Fitting a helical minibinder to a charged site on an archaeal dehydratase

A surface that mixes charged side chains with small nonpolar patches poses a difficult chemical problem, because a binder must cover the nonpolar groups while replacing the hydrogen bonds that polar groups make with water. The target here, a putative pterin-4-alpha-carbinolamine dehydratase from a Nitrososphaerota archaeon, offers such a surface to a 68-residue minibinder. All structures are computed, and every verdict on binding is a prediction from the modelled interface, not a measurement.

The target sequence is MSVVKLLTKAKIESELKELDGWKLDRDFITKTFEFKTFMAGIRFVNDVAQIAEEEEHHPDIHIRYTTIRLSIQTHSEGGVTEWDIGLARRIENFLHQNPVTMR

The starting design is MSLKAKWLVKIRRAVEELDRFKFLSLSRKLQNQLDRETDPEKKKVLEEIVEIMLRAADELERRRRAAQ

Predicted structure:
Amino acid sequence: MSVVKLLTKAKIESELKELDGWKLDRDFITKTFEFKTFMAGIRFVNDVAQIAEEEEHHPDIHIRYTTIRLSIQTHSEGGVTEWDIGLARRIENFLHQNPVTMR
Amino acid sequence: MSLKAKWLVKIRRAVEELDRFKFLSLSRKLQNQLDRETDPEKKKVLEEIVEIMLRAADELERRRRAAQ
């Protein structure tokens, strides 16, 4: 029994309208973040990791120098669920509350 | 307070607060606990809580729409 199910493409796209820069890429939602310094990107990664631990839901994190890409899906379901949208929203809320983290 | 009652207090609070993200966070944690549980009797209780959470999700959506 699962409390969540895969979202339709239409539902995902509707949710992403409120999440600037997040895109549907196959079975993941993803966003790329650019930072002015390597250490600013690393601080962001650590902040995301803390959020993920608190939520017990974790993204894939790709680090390429000052470019950080987050990709989120619910692996047990093989695609995007409300949990993925919720994690993305939580990360965006954190950024709005902590603007020094960006760039 | 029993494990079930503790869960139900948290679920009710999230619905009363209209806090979609707190509710989703709880649902992820409930699912993780259910997935890890191996005791058949505890698993049955967690499945009952899942059913309550599913109904609460509908109620939360109704309340959020009414508050718009």

The binder's second helix lies across the target's E54–H57 stretch and the helix bearing E82, W83 and R89, while its third helix meets the target's N-terminus. Each mutant is made from, and compared with, the best design so far. Substitutions always refer to the binder.

R28F replaces an arginine that hydrogen-bonds to the backbone of target E56 and rests against target H57 and W83. The substitution is predicted to be severely damaging, and no reliable complex emerges. Phenylalanine can pack but cannot donate a hydrogen bond, which may explain the loss.

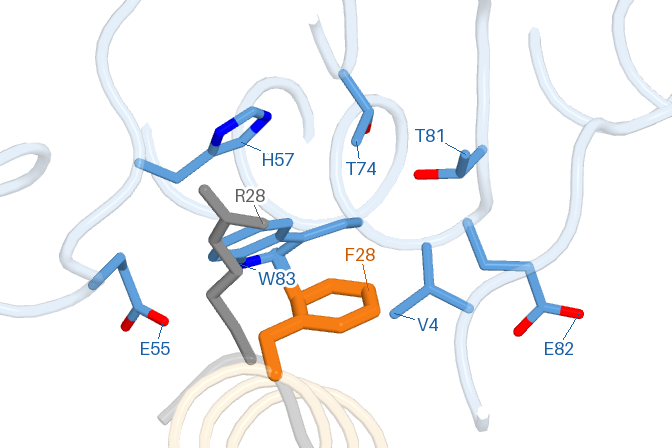
R28F near target E55, H57 and W83, with the old side chain in gray, the new one in orange and target residues in blue. Each close-up shows one of several predicted models, with close polar atoms joined by dashes; the text counts only contacts that most of the models share.

Q31D alters a glutamine that hydrogen-bonds to the backbone of target M1 and V3 and lies against V3 and W83. Predicted binding is much weaker, with no dependable placement of the binder. Aspartate is shorter, charged and lacks the amide donor, so it probably cannot serve the same backbone groups.

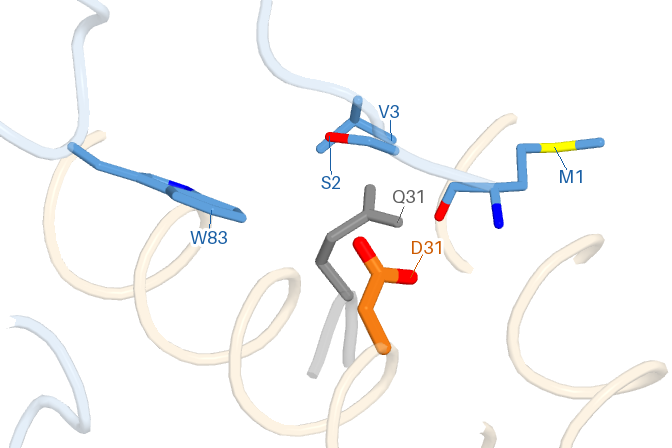
Q31D beside target M1, S2, V3 and W83.

R28M returns to the arginine between target E56, H57 and W83. It is predicted to impair binding greatly, and the binder's position is again uncertain. Methionine keeps a long, flexible chain, so the missing feature appears to be arginine's charged, hydrogen-bonding tip.

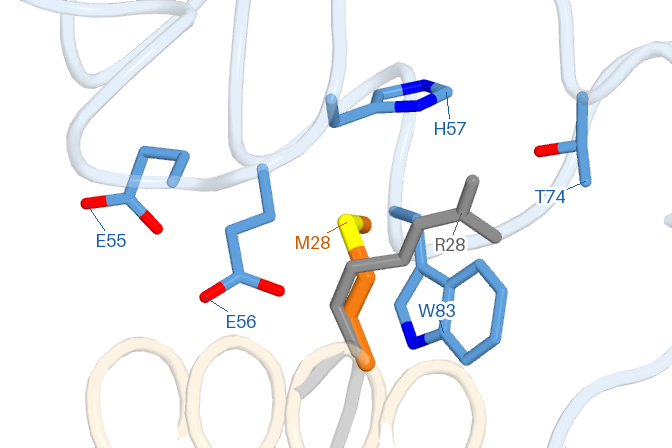
R28M near target E56, H57 and W83.

F21E+S25H+S27I changes a phenylalanine lying on target G86 and R89, a serine hydrogen-bonded to target E55, and a serine that touches target V3 and hydrogen-bonds to W83. The combination is predicted to be very harmful and yields no trustworthy structure. Isoleucine cannot keep the bond to W83, but the blame cannot be assigned to one substitution.

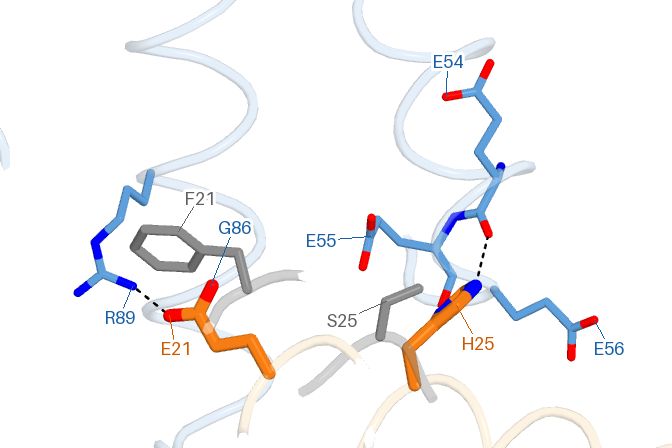
F21E+S25H near target E55, G86 and R89.

F21D+S27A+L54V alters the same phenylalanine and the serine bonded to target W83, along with a third-helix leucine that touches target V3. Predicted binding is weaker. Binder D21 forms a salt bridge with R89, A27 contacts V3 and W83, and V54 contacts M1 and V3. However, position 27 loses its hydrogen bond, as does binder Q31 with the V3 backbone, and these losses may outweigh the gains.

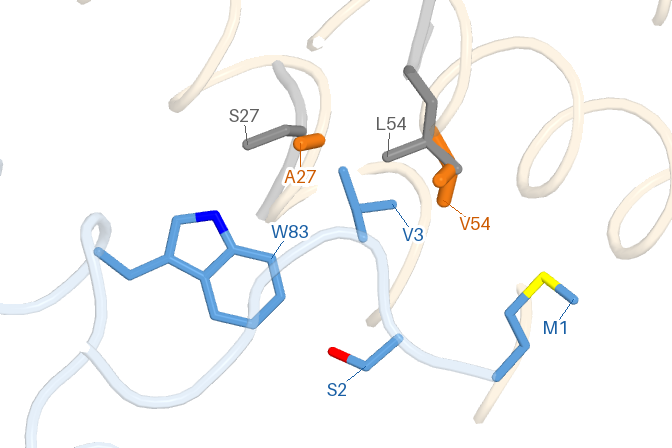
S27A+L54V beside target M1, V3 and W83.

In R20N+R36Y, the first arginine forms salt bridges with target E15 and E82, while the second only grazes target E56. This mutant is predicted to be damaging. Neither new residue keeps a lasting contact, and binder S25 and K29 lose their hydrogen bonds. The missing salt bridges are a plausible cause, although the two substitutions are not separated.

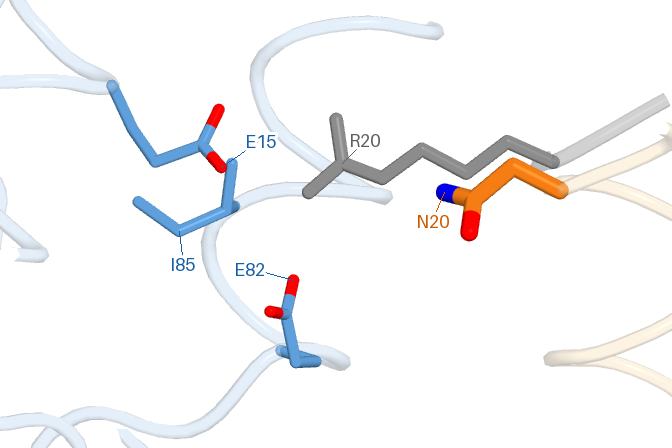
R20N near target E15, E82 and I85.

F21D+S25R replaces the ring on target G86 and R89 and the serine bonded to target E55. The pair is predicted to be tolerated, leaving binding about unchanged. Binder D21 pairs with R89 and R25 with E55, and further salt bridges appear elsewhere. Against this, R25 approaches the like charge of target R90 and binder R20 loses E82, so gains and losses may cancel. The pair is not kept.

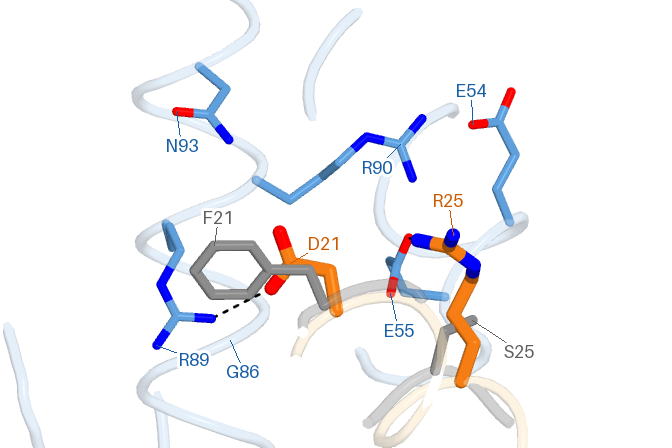
F21D+S25R near target E55, R89 and R90.

R20H tests the arginine bridging target E15 and E82 by itself. It is predicted to impair binding. The histidine only brushes E82, which suggests that this acidic pair calls for a long side chain with a dependable positive charge.

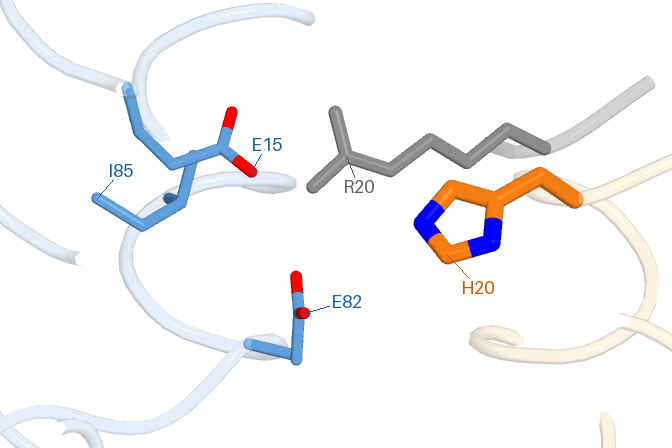
R20H near target E15, E82 and I85.

F21W enlarges the ring that covers target G86 and R89. Predicted binding is stronger, and this mutant becomes the best design so far. Tryptophan keeps both contacts and also reaches target I85. Glycine has no side chain, so the broader ring probably fills space that G86 leaves open on the helix surface.

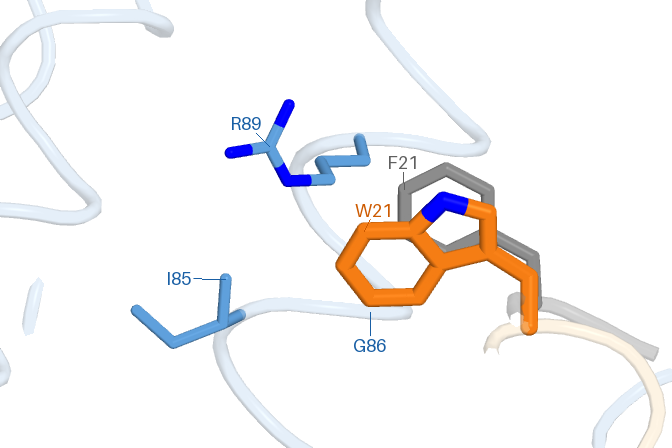
F21W beside target I85, G86 and R89.

R20E+W21D+L54E puts acids in place of the arginine paired with target E15 and E82, the tryptophan on I85, G86 and R89, and the leucine on V3. The result is predicted to be highly damaging, with no credible binding mode. Charge repulsion at position 20 and a carboxylate against nonpolar V3 are both possible causes.

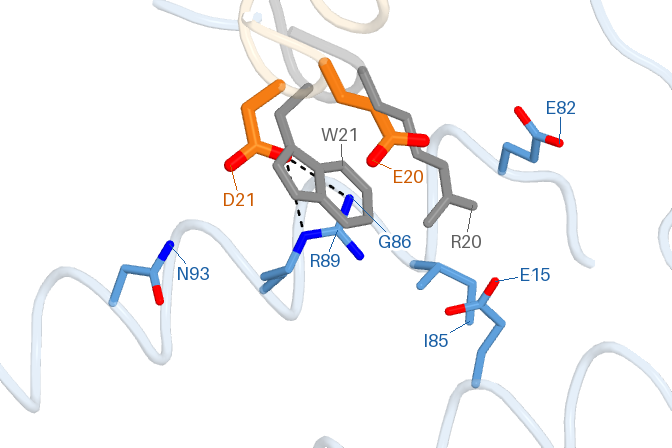
R20E+W21D near target E15, E82 and R89.

W21Y+E47L changes that tryptophan and a glutamate that scarcely reaches target M1. Together they are predicted to be harmful. Binder Y21 contacts G86 and hydrogen-bonds to R89 but misses I85, L47 remains marginal, and R28 shifts from the target's E56 backbone to E55. Reduced coverage of the helix may contribute, though neither substitution is isolated.

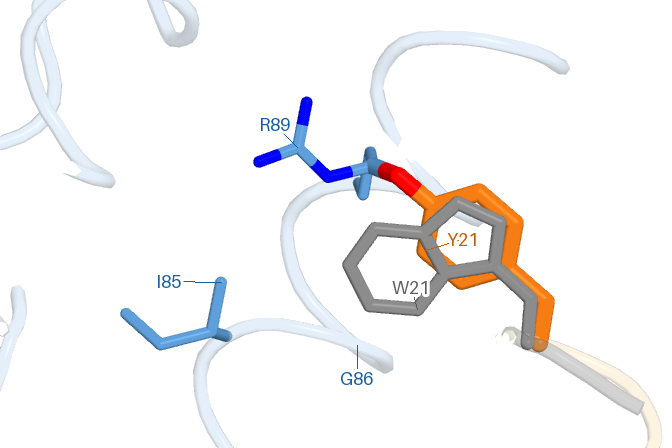
W21Y beside target I85, G86 and R89.

R20E+K29H replaces the arginine bridging target E15 and E82 and a lysine that hydrogen-bonds to the backbone of target E54 and lies along E55 and E56. Predicted binding is far weaker, and the complex cannot be modelled with confidence. Both substitutions remove positive charge facing glutamates, a likely reason for the loss.

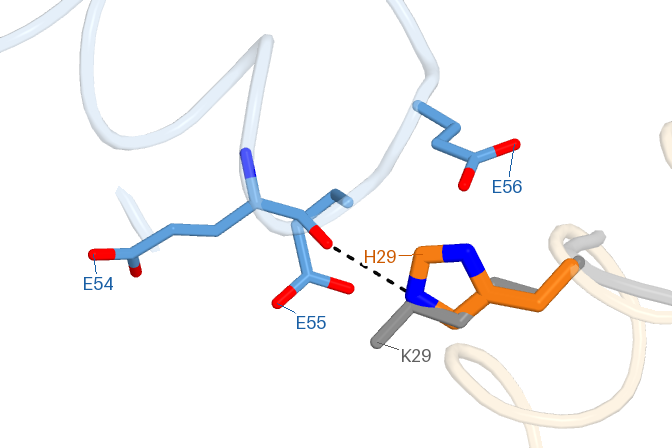
K29H near target E54, E55 and E56.

S25R, now alone and with W21 present, replaces the serine hydrogen-bonded to target E55. It is predicted to impair binding. The arginine forms a salt bridge with E55 but sits near target R90, and binder K29 trades its backbone bond and packing for a salt bridge with E56. Added ion pairs apparently do not guarantee a better fit.

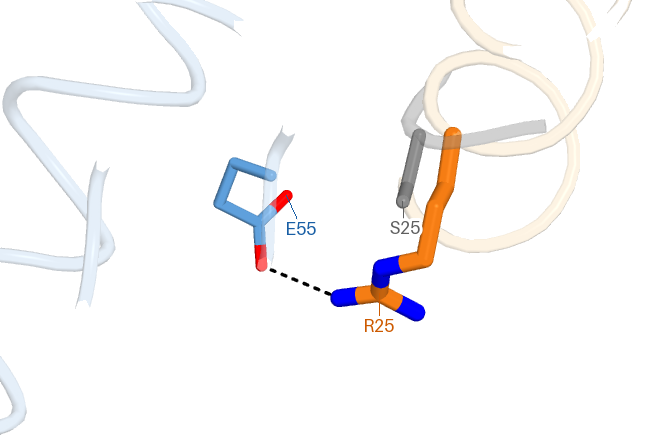
S25R beside target E55.

S27Q lengthens the serine that hydrogen-bonds to target W83. Predicted binding is weaker. Glutamine keeps that bond, adds one to the V3 backbone and touches both residues, so its own contacts do not explain the result. Its bulk may disturb binder R28, which moves from the target's E56 backbone to E55.

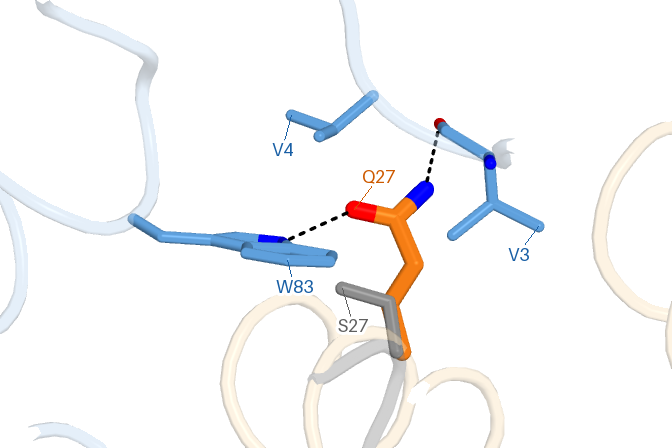
S27Q beside target V3, V4 and W83.

L24I+E47V changes a leucine resting on target E82 and W83 and the glutamate at the edge of target M1. The pair is predicted to be advantageous and is carried forward. Both new residues keep the contacts of the old, so these offer no explanation, and neither substitution can be credited alone.

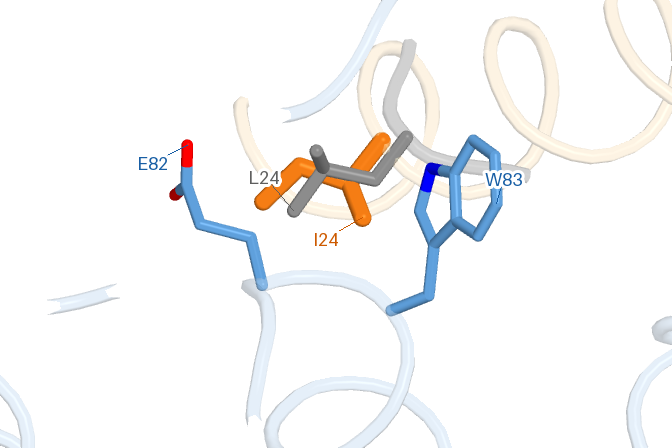
L24I beside target E82 and W83.

R28A+K29N+L30K alters the arginine on target H57 and W83, the lysine along target E54–E56, and a leucine with no persistent contact. This mutant is predicted to be strongly harmful. Binder A28 retains only W83, N29 retains only E56, and K30 makes no lasting contact. Shortening two basic side chains probably leaves the acidic stretch poorly engaged.

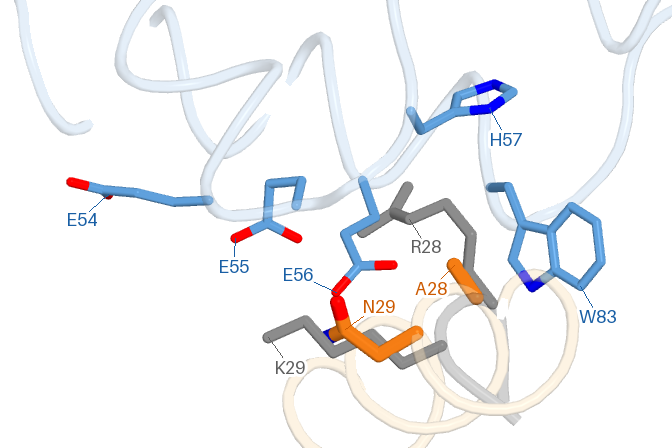
R28A+K29N near target E54, E56, H57 and W83.

W21D+Q31D+E61R replaces the tryptophan on target I85, G86 and R89, the glutamine bonded to the target's N-terminal backbone, and a glutamate without a stable partner. Predicted binding is much weaker. Binder D21 pairs with R89 and R61 remains unengaged, while D31 keeps only its contact with W83. The lost backbone bonds are the likeliest cause, since Q31D alone is also predicted to be very damaging.

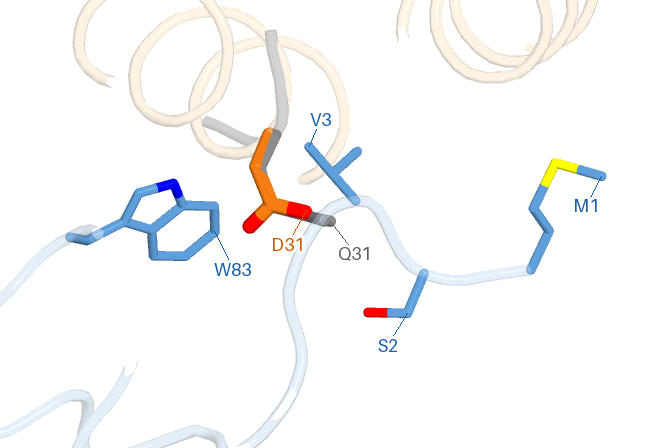
Q31D beside target M1, V3 and W83.

W21D+I24W+L54I changes the same tryptophan, the isoleucine on target E82 and W83, and the leucine on target V3. It is predicted to improve binding and becomes the best design so far. Binder D21 forms a salt bridge with R89, W24 extends to V4, and I54 covers both M1 and V3, although R20 loses its bridge to E82. Wider packing near the target's N-terminus may compensate for the ring removed from position 21, but the individual contributions are unknown.

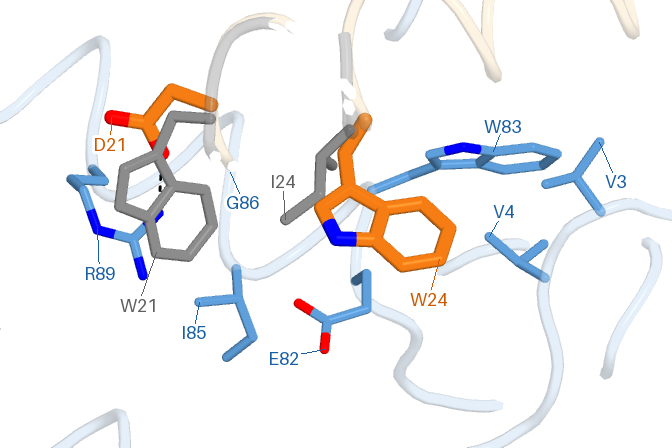
W21D+I24W near target V4, E82, W83 and R89.

D21Q+S27I replaces the aspartate paired with target R89 and the serine that touches target V3 and bonds to W83. It is predicted to be severely damaging, and no convincing complex is obtained. A salt bridge and a hydrogen bond are given up together, and either loss could matter.

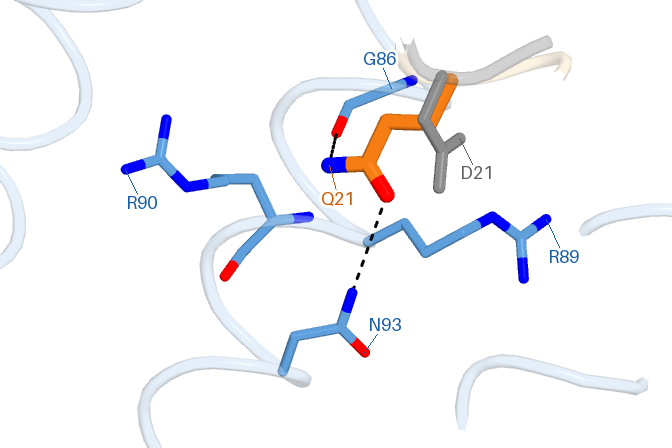
D21Q near target G86, R89 and R90.

The best design overall is therefore the W21D+I24W+L54I mutant, which differs from the start by F21D+L24W+E47V+L54I. Its predicted binding is much stronger than that of the start, and its interface is modelled with confidence.

Its sequence is MSLKAKWLVKIRRAVEELDRDKFWSLSRKLQNQLDRETDPEKKKVLVEIVEIMIRAADELERRRRAAQ

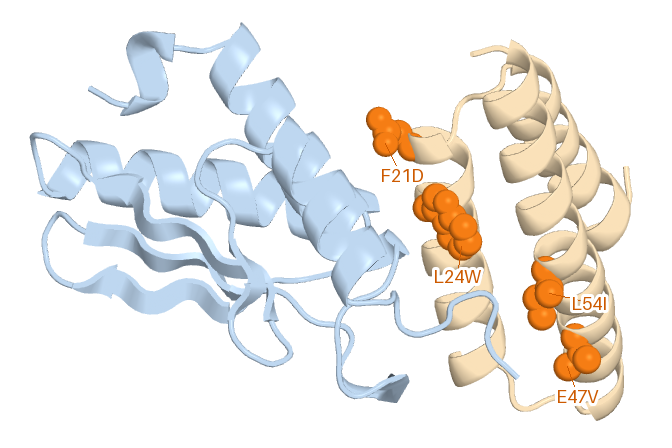
The final complex, with the target in pale blue, the binder in pale orange and side chains that differ from the start as orange spheres.

The predictions favor a binder with arginine at position 28, lying on target H57 and W83 and bonding to the E56 backbone, and glutamine at 31, bonding to the target's N-terminal backbone. They favor arginine at 20, facing target E15, and small serines at 25 and 27 for target E55 and W83. Binder K29 and N32 complete the hydrogen bonds along the acidic stretch, though neither is tested alone. Position 21 accepts either a tryptophan over target I85, G86 and R89 or, with suitable accompanying substitutions, an aspartate paired with R89. In the best design, tryptophan at 24 and nonpolar residues at 50, 53 and 54 cover the patch formed by target M1, V3, V4 and W83. The predictions argue against removing the positive charge at 20 or 28, placing an acid at 31, and enlarging either serine merely to add contacts.